Biochemist: The target is a putative ester cyclase from Cyanophyceae: MNNPGNKQIVMRFYEAFNDRNLDKLDRVLQSGWMIHPQLPGQGSALQKYKPIAAAFLAAFPDLQFKIEGTIAEDDTVAVRATIVGTQRGKWLGVAPTGQRIQIVAHDFHRIEAGQIAESWHLEDWLLGMQQMKATI

The starting minibinder is: GDEYEKLIEFILQNPQITNELLFAYGLYIDNEDDEDAEEFEEAYEKEVREALKNYKKANGDDDDDEEFTDEEIEEFKKMFKEFLKEFLR

Predicted starting complex, target first:
């Protein structure tokens, strides 16, 4: 079943990053939200995710998710996005280089009761690291 | 060829495995001086074990017992770290 409302719910996830306001995720994600790959630490997935996402936003102050396409079927939304930004902080062991990144992000989100219940993400950070190291 | 060289090639041909390893390693490095560094290191080692499990499964090994020796884990971590150093140089 195609559900256009599910696409809108998923788009709010990315708006939290683009607006640089991760507290918006509290309304978008279920309290029992599951993220794959799993994150280190104790507590809910959102509690573990927010500090990492905040570090990501700090490393790339102009970070944007550009949504290239979405497909919704049944309770699932697939997202094809591009992550762009300029590296101004340490990220994934790479010191800030001032280089611009442009990498693919493919995500799947399962919707339940109007919120995201489960997410799977794959982002091309091997390419991202190459782009970051491209300075002298 | 070198068994570790084959393992690294397998990882590189599997983007999800590569992404999970790289992300977990990178997060550990970013937080290695923080009070929660141990949690990030444990998450990285979990991804290392998953990568080795998938490698052995792809080579037809029995997946009934997924335990790996400390030597296997540390050698993989060493090889992956060296790969990243060369890749990022």
């Amino acid at each position: 079943m195609n559900n256009p409302g599910n696409k809108q719910i998923v788009m709010r996830f990315y708006e939290a990053f683009n607006d640089r306001n991760l507290d918006k995720l509290d309304r978008v994600l279920q309290s029992g939200w599951m993220i794959h790959p799993q994150l280190p630490g104790q507590g809910s997935a959102l509690q573990k995710y927010k500090p990492i996402a905040a570090a990501f936003l700090a490393a790339f102050p102009d970070l944007q998710f550009k949504i290239e396409g979405t497909i919704a079927e049944d309770d699932t939304v697939a997202v094809r996005a591009t992550i762009v930004g300029t590296q101004r902080g340490k990220w994934l062991g790479v010191a800030p280089t001032g280089q611009r990144i442009q990498i693919v992000a493919h995500d799947f989100h399962r919707i339940e009761a109007g919120q995201i219940a489960e997410s799977w993400h794959l982002e091309d950070w091997l390419l991202g690291m190459q782009q970051m190291k491209a300075t002298i | 060829g070198d068994e570790y060289e084959k393992l690294i090639e397998f990882i590189l041909q599997n983007p999800q495995i590569t992404n999970e390893l790289l992300f977990a390693y990178g997060l550990y490095i970013d937080n290695e001086d923080d009070e929660d560094a141990e949690e990030f290191e444990e998450a990285y080692e979990k991804e290392v074990r998953e990568a080795l499990k998938n490698y052995k499964k792809a080579n037809g090994d029995d997946d009934d017992d997924e335990e790996f020796t400390d030597e296997e884990i540390e050698e993989f971590k060493k090889m992956f770290k060296e790969f990243l150093k060369e890749f990022l140089r």

Structural biologist: The structures are all computed, so every effect on binding is a prediction rather than a measurement.

Biochemist: The first candidate is F23L/L27E, in binder helix 2. F23 rests against the target's W91, L92 and W125, and L27 against its I52 and L92. What happens?

Structural biologist: The pair is predicted to weaken binding greatly, so the starting design remains the baseline. L23 loses target W91, and E27 only grazes I52 and L92. A carboxylate probably suits that greasy patch poorly, though this candidate cannot separate the changes.

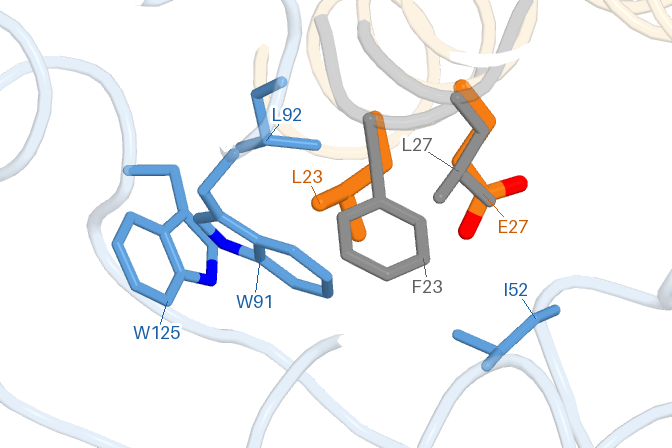
F23L/L27E near target I52, W91, L92 and W125, with old side chains gray, new ones orange and target residues blue. Throughout, dashed lines are the polar contacts of just the one model drawn; some don't hold up in repeat predictions, and the text doesn't count them.

Biochemist: Next is F40I/E47R, in helix 3. F40 lies against target P40, while E47 just brushes target P37.

Structural biologist: This is predicted to weaken binding and is dropped. I40 still meets the proline, R47 skims target P37 and Q38, and binder E39 gains a hydrogen bond to target Q42, but binder L27 loses target L92. Branched isoleucine may cover proline less well than a flat ring does.

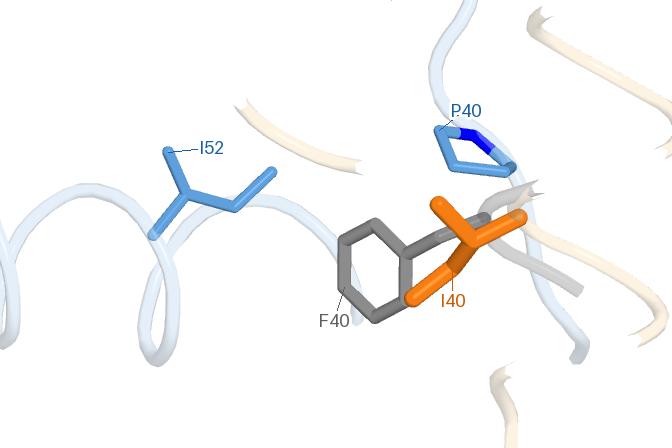
F40I with target P40 and I52.

Biochemist: And F40L/F87Y? Besides that proline contact, it involves F87 in helix 4, which touches target L126 and Q130.

Structural biologist: It too is predicted to weaken binding, so the baseline stands. Y87 keeps both partners, whereas L40 hardly reaches target P40, and binder L27 again loses target L92. That points tentatively to the missing ring at position 40.

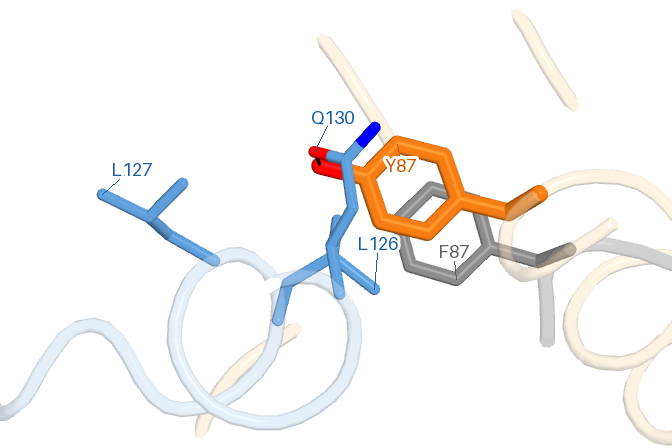
F87Y with target L126, L127 and Q130.

Biochemist: What about D30F? This helix 2 aspartate contacts the target's W91 and L92 and hydrogen-bonds to the backbone of its L92 and G93.

Structural biologist: It is predicted to weaken binding severely and is set aside. The binder no longer settles into a reliable position. Phenylalanine's side chain cannot make those hydrogen bonds, which may anchor the helix to the target loop.

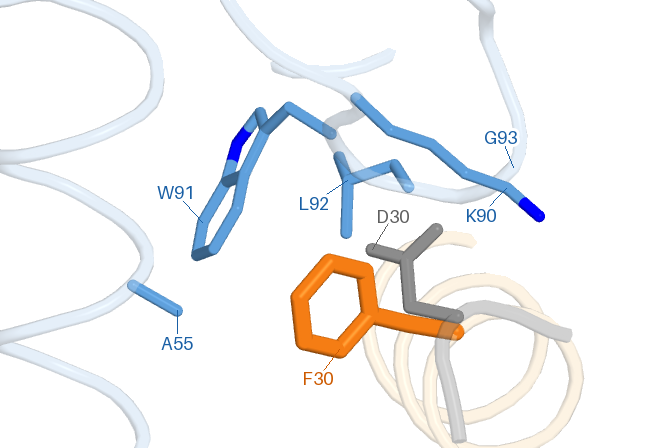
D30F with target A55, K90, W91, L92 and G93.

Biochemist: F40Y adds a hydroxyl to the ring beside target P40. How does it fare?

Structural biologist: Predicted binding is about the same, and F40 stays. Tyrosine keeps the proline contact, consistent with an aromatic face being what matters here.

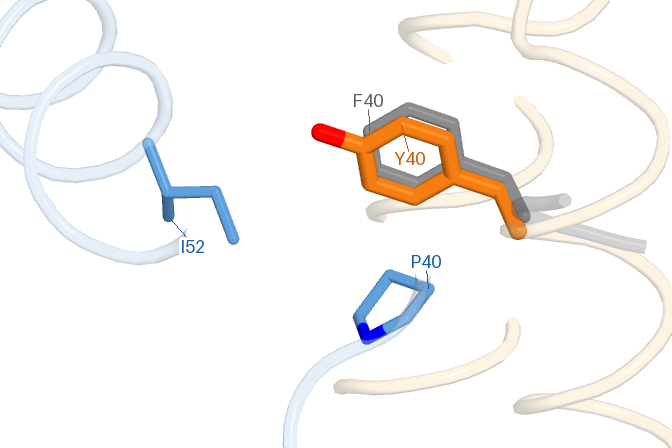
F40Y with target P40 and I52.

Biochemist: Then comes L22M/L27A, in helix 2. L22 nestles against target W125, L126 and M129; L27 meets target I52 and L92.

Structural biologist: Together they are predicted to weaken binding sharply, and neither is kept. M22 retains the same partners, but A27 loses target I52 and scarcely reaches L92. Alanine is probably too short to fill that space, although methionine could share the blame.

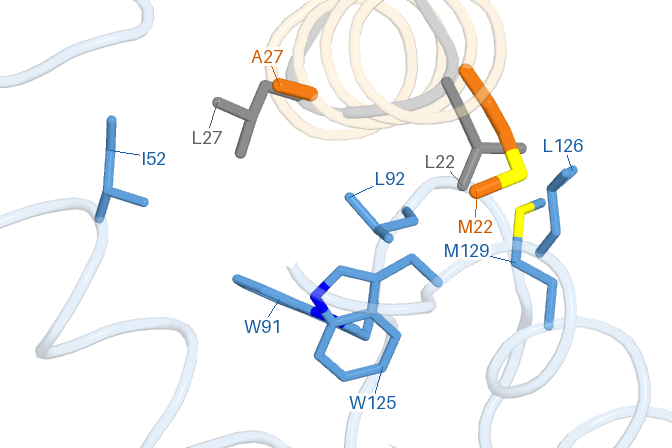
L22M/L27A with target I52, W91, L92, W125, L126 and M129.

Biochemist: How about T18S/D30Y? T18, in helix 2, only brushes target L126, while D30 bonds to the backbone of target L92 and G93.

Structural biologist: This candidate is predicted to weaken binding drastically and is discarded. Its placement on the target is too uncertain to read contacts from. The resemblance to D30F suggests that tyrosine cannot replace the compact carboxylate, but T18S is not tested separately.

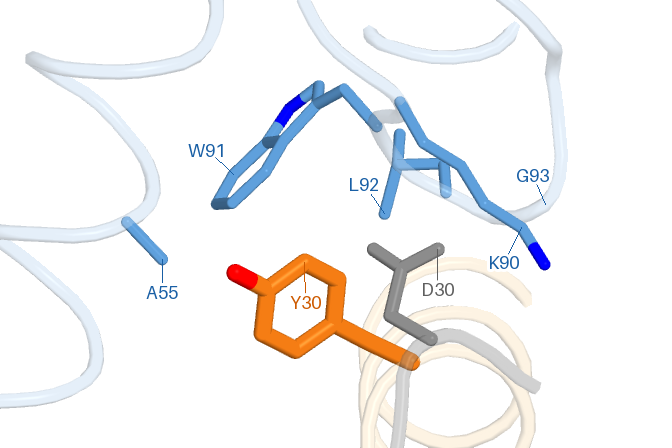
D30Y with target A55, K90, W91, L92 and G93.

Biochemist: L12A/E39K shortens a helix 1 leucine that grazes target L126 and reverses a helix 3 charge beside target G41.

Structural biologist: Predicted binding hardly moves, nor does the baseline. A12 has no lasting target contact, and K39 lies against target P40 and G41. Those residues are uncharged, which may explain the tolerance.

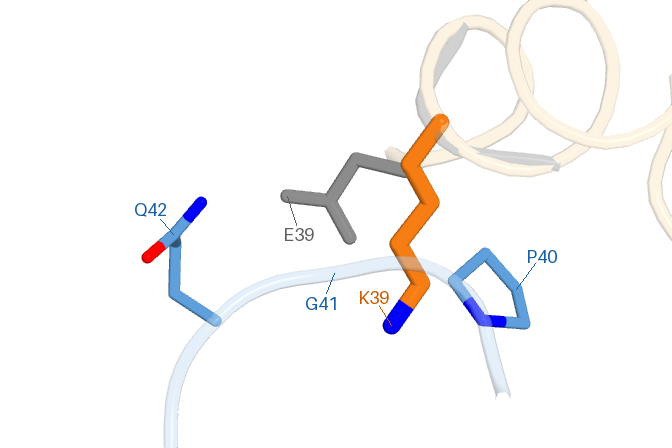
E39K with target P40, G41 and Q42.

Biochemist: What does F23L do alone, replacing the ring that touches target W91, L92 and W125?

Structural biologist: It is predicted to leave binding roughly unchanged, so F23 stays. Leucine keeps only target L92, yet that apparently suffices. The first candidate's large loss therefore probably comes from L27E, by itself or in combination.

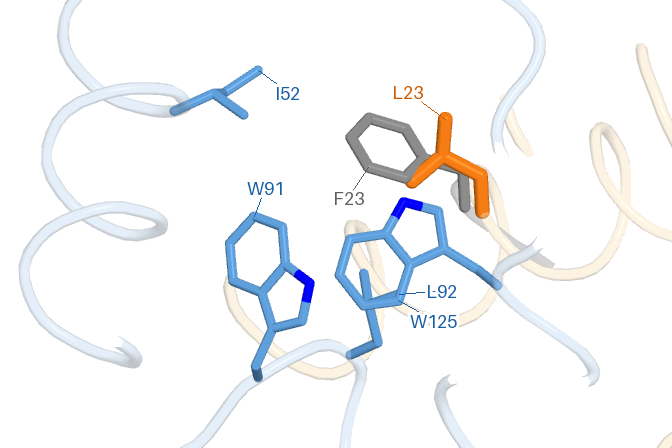
F23L with target I52, W91, L92 and W125.

Biochemist: Now F23W/D30W. Both original residues touch target W91 and L92, and D30 also makes its backbone hydrogen bonds.

Structural biologist: The pair is predicted to weaken binding heavily and goes no further. W23 trades target W125 for P37 and I52, while W30 abandons the loop and its hydrogen bonds for target I52 and A55. Binder E20, L27 and E39 also lose contacts. Every aromatic tried at position 30 accompanies a large loss, so W23 cannot be judged on its own.

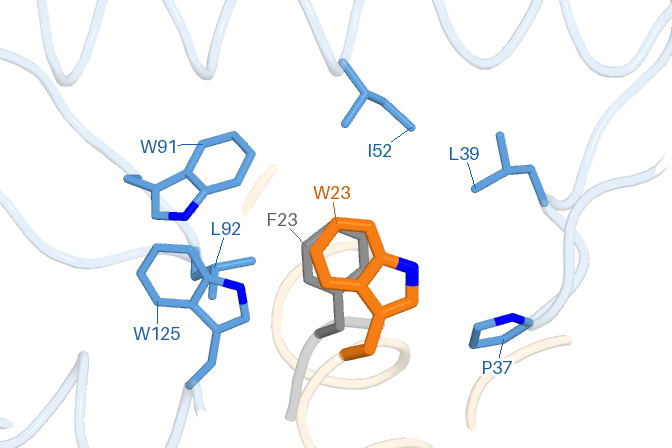
F23W with target P37, L39, I52, W91, L92 and W125.

Biochemist: R89K changes the binder's last residue, which has no persistent contact with the target.

Structural biologist: No real difference in binding is predicted, and R89 remains. Lysine preserves the charge and likewise finds no regular partner.

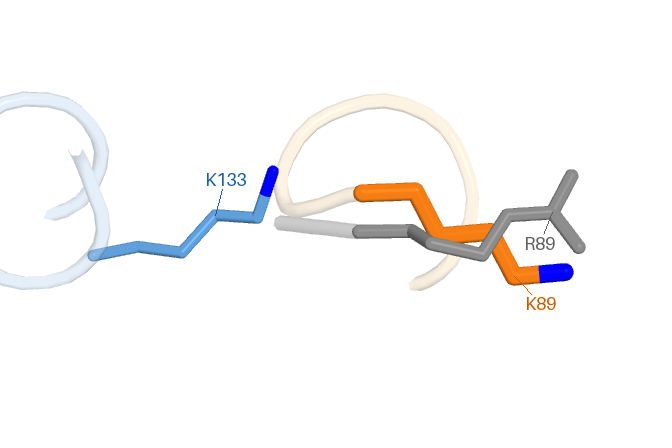
R89K with target K133.

Biochemist: And E20H/K46R? E20, in helix 2, sits against target P37; K46, in helix 3, hydrogen-bonds to target Q38.

Structural biologist: This is predicted to strengthen binding and becomes the baseline. H20 keeps P37 and adds a hydrogen bond to the backbone of target H121, while R46 bonds to the backbone of Q38. Binder N19 gives up target L122 and gains a bond to the L126 backbone. Better polar pairing may explain the gain, but neither change can claim it alone.

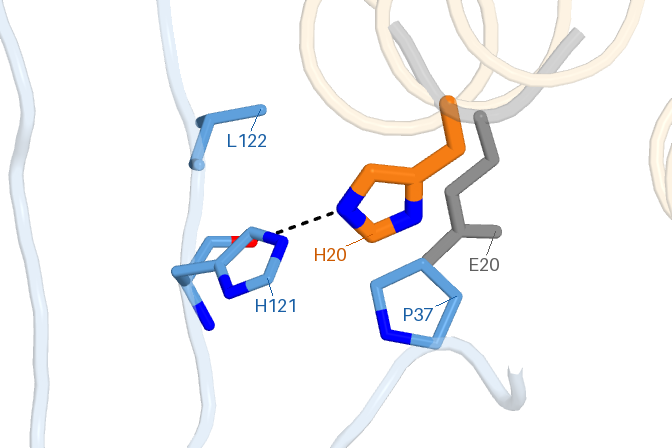
E20H with target P37, H121 and L122.

Biochemist: On that baseline, Q16E puts a charge on a helix 2 residue that leans against target L122.

Structural biologist: Predicted binding holds about level, and Q16 is retained. Glutamate keeps the contact, presumably because it depends on the carbon stem that both side chains share.

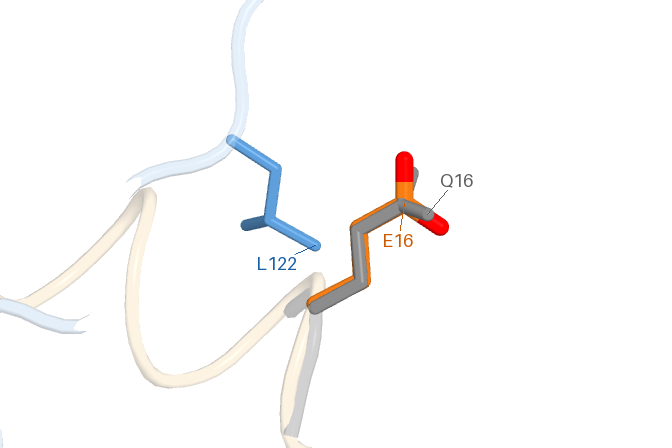
Q16E with target L122.

Biochemist: What of H20R/E39D? H20 touches target P37 and bonds to the H121 backbone. In this baseline, E39 touches target G41 and Q42, hydrogen-bonding to the latter.

Structural biologist: Binding is predicted to stay much the same, so neither change is adopted. R20 keeps P37, D39 meets target P40 and G41, and binder T18 gains target L126. Both hydrogen bonds disappear, so they seem dispensable, unless the new contacts compensate.

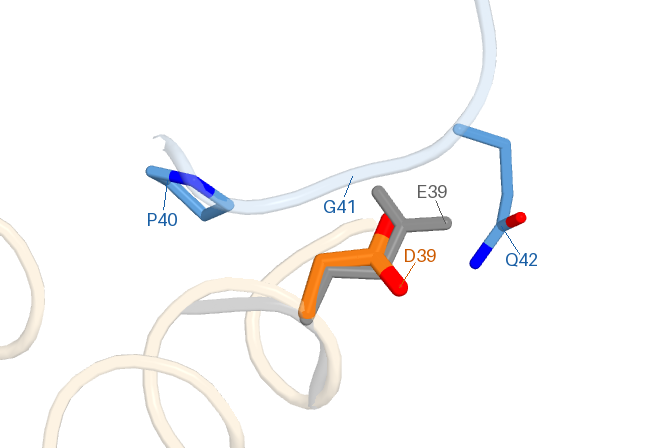
E39D with target P40, G41 and Q42.

Biochemist: Next, I11L/F87Y. I11, in helix 1, makes glancing contact with target L126, and F87 rests on target L126 and Q130.

Structural biologist: The combination is predicted to strengthen binding, and both changes join the baseline. L11 has no consistent target contact, Y87 keeps both partners, and binder T18 and N19 now press against target L126. The helices may settle more snugly around that leucine. F87Y also appears in the weaker F40L candidate, so tyrosine is no proven benefit by itself.

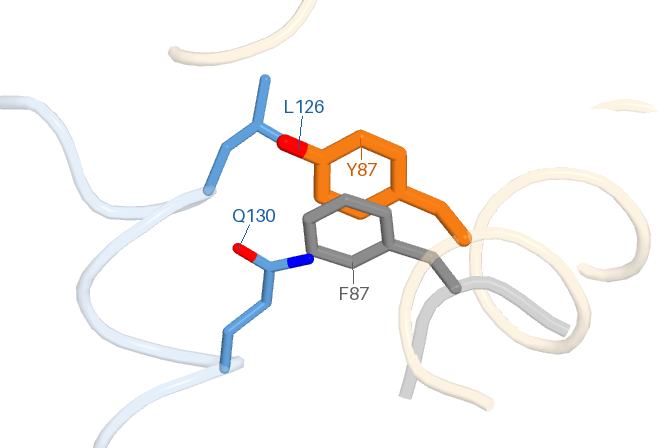
F87Y with target L126 and Q130.

Biochemist: L22V shortens the side chain that meets target W125, L126 and M129. What follows?

Structural biologist: It is predicted to strengthen binding and is carried forward. Valine keeps the same partners, while target L126 gains binder F83 and loses its packing with T18 and N19. A smaller hydrophobic group may let the surfaces fit better, though the contacts alone do not establish why.

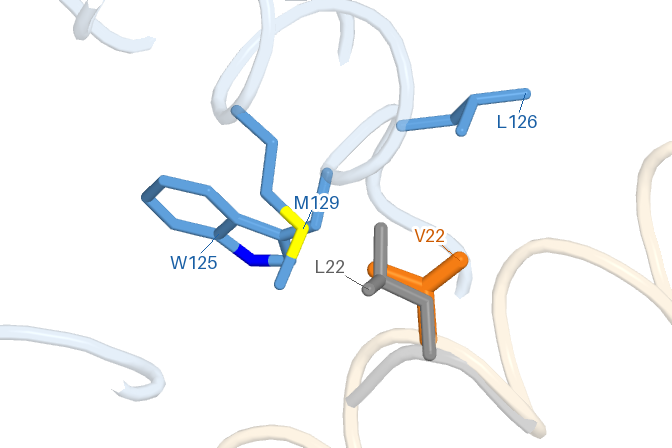
L22V with target W125, L126 and M129.

Biochemist: And E47Q, which removes the charge from the helix 3 residue skimming target P37?

Structural biologist: Predicted binding is essentially unaltered, so E47 stays. Glutamine makes fuller contact with the proline, but that apparently adds little.

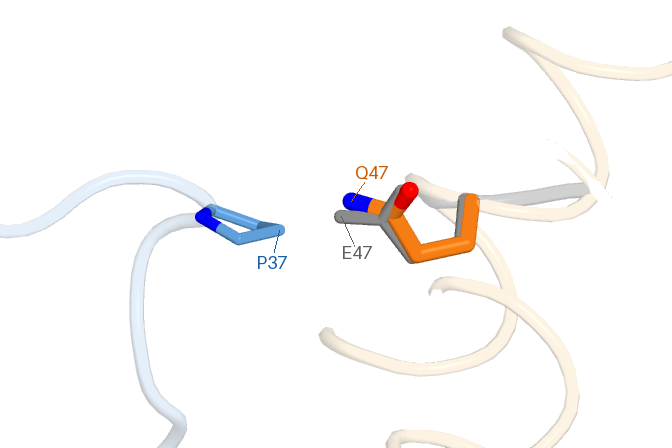
E47Q with target P37.

Biochemist: Which design is best overall?

Structural biologist: The one carrying I11L/E20H/L22V/K46R/F87Y. It has a confidently modeled interface and is predicted to bind far more strongly than the start. Its sequence is: GDEYEKLIEFLLQNPQITNHLVFAYGLYIDNEDDEDAEEFEEAYEREVREALKNYKKANGDDDDDEEFTDEEIEEFKKMFKEFLKEYLR

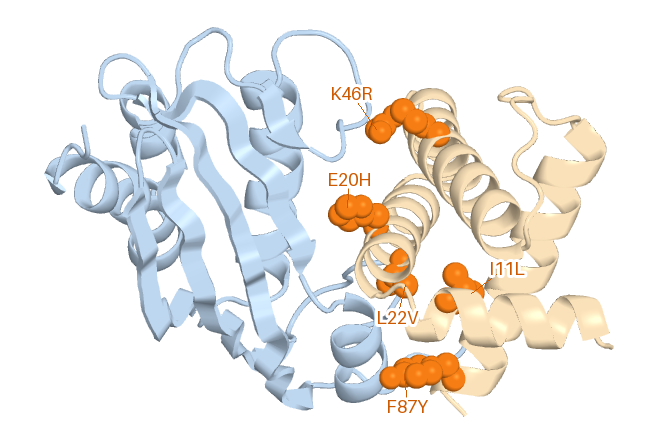
The final complex, with the target pale blue, the binder pale orange and side chains that differ from the start as orange spheres.

Biochemist: So what does this target want from a binder?

Structural biologist: The predictions favor a hydrophobic face on helix 2 with a polar anchor. That means compact valine at 22 against target W125, L126 and M129, phenylalanine or leucine at 23, and leucine at 27 against target I52 and L92. Aspartate at 30 supplies the anchor, bonding to the backbone of target L92 and G93.

Around that core, they favor phenylalanine or tyrosine at 40 over target P40, and an aromatic at 87 beside target L126 and Q130, supported by binder F83 and L88. Histidine at 20 and arginine at 46 help as a pair, although the final model shows no steady contact for R46. Positions 16, 39, 47 and 89 appear tolerant.

The predictions argue most strongly against aromatics at 30. Judging from paired changes, they also disfavor a charged or tiny side chain at 27 and an aliphatic one at 40.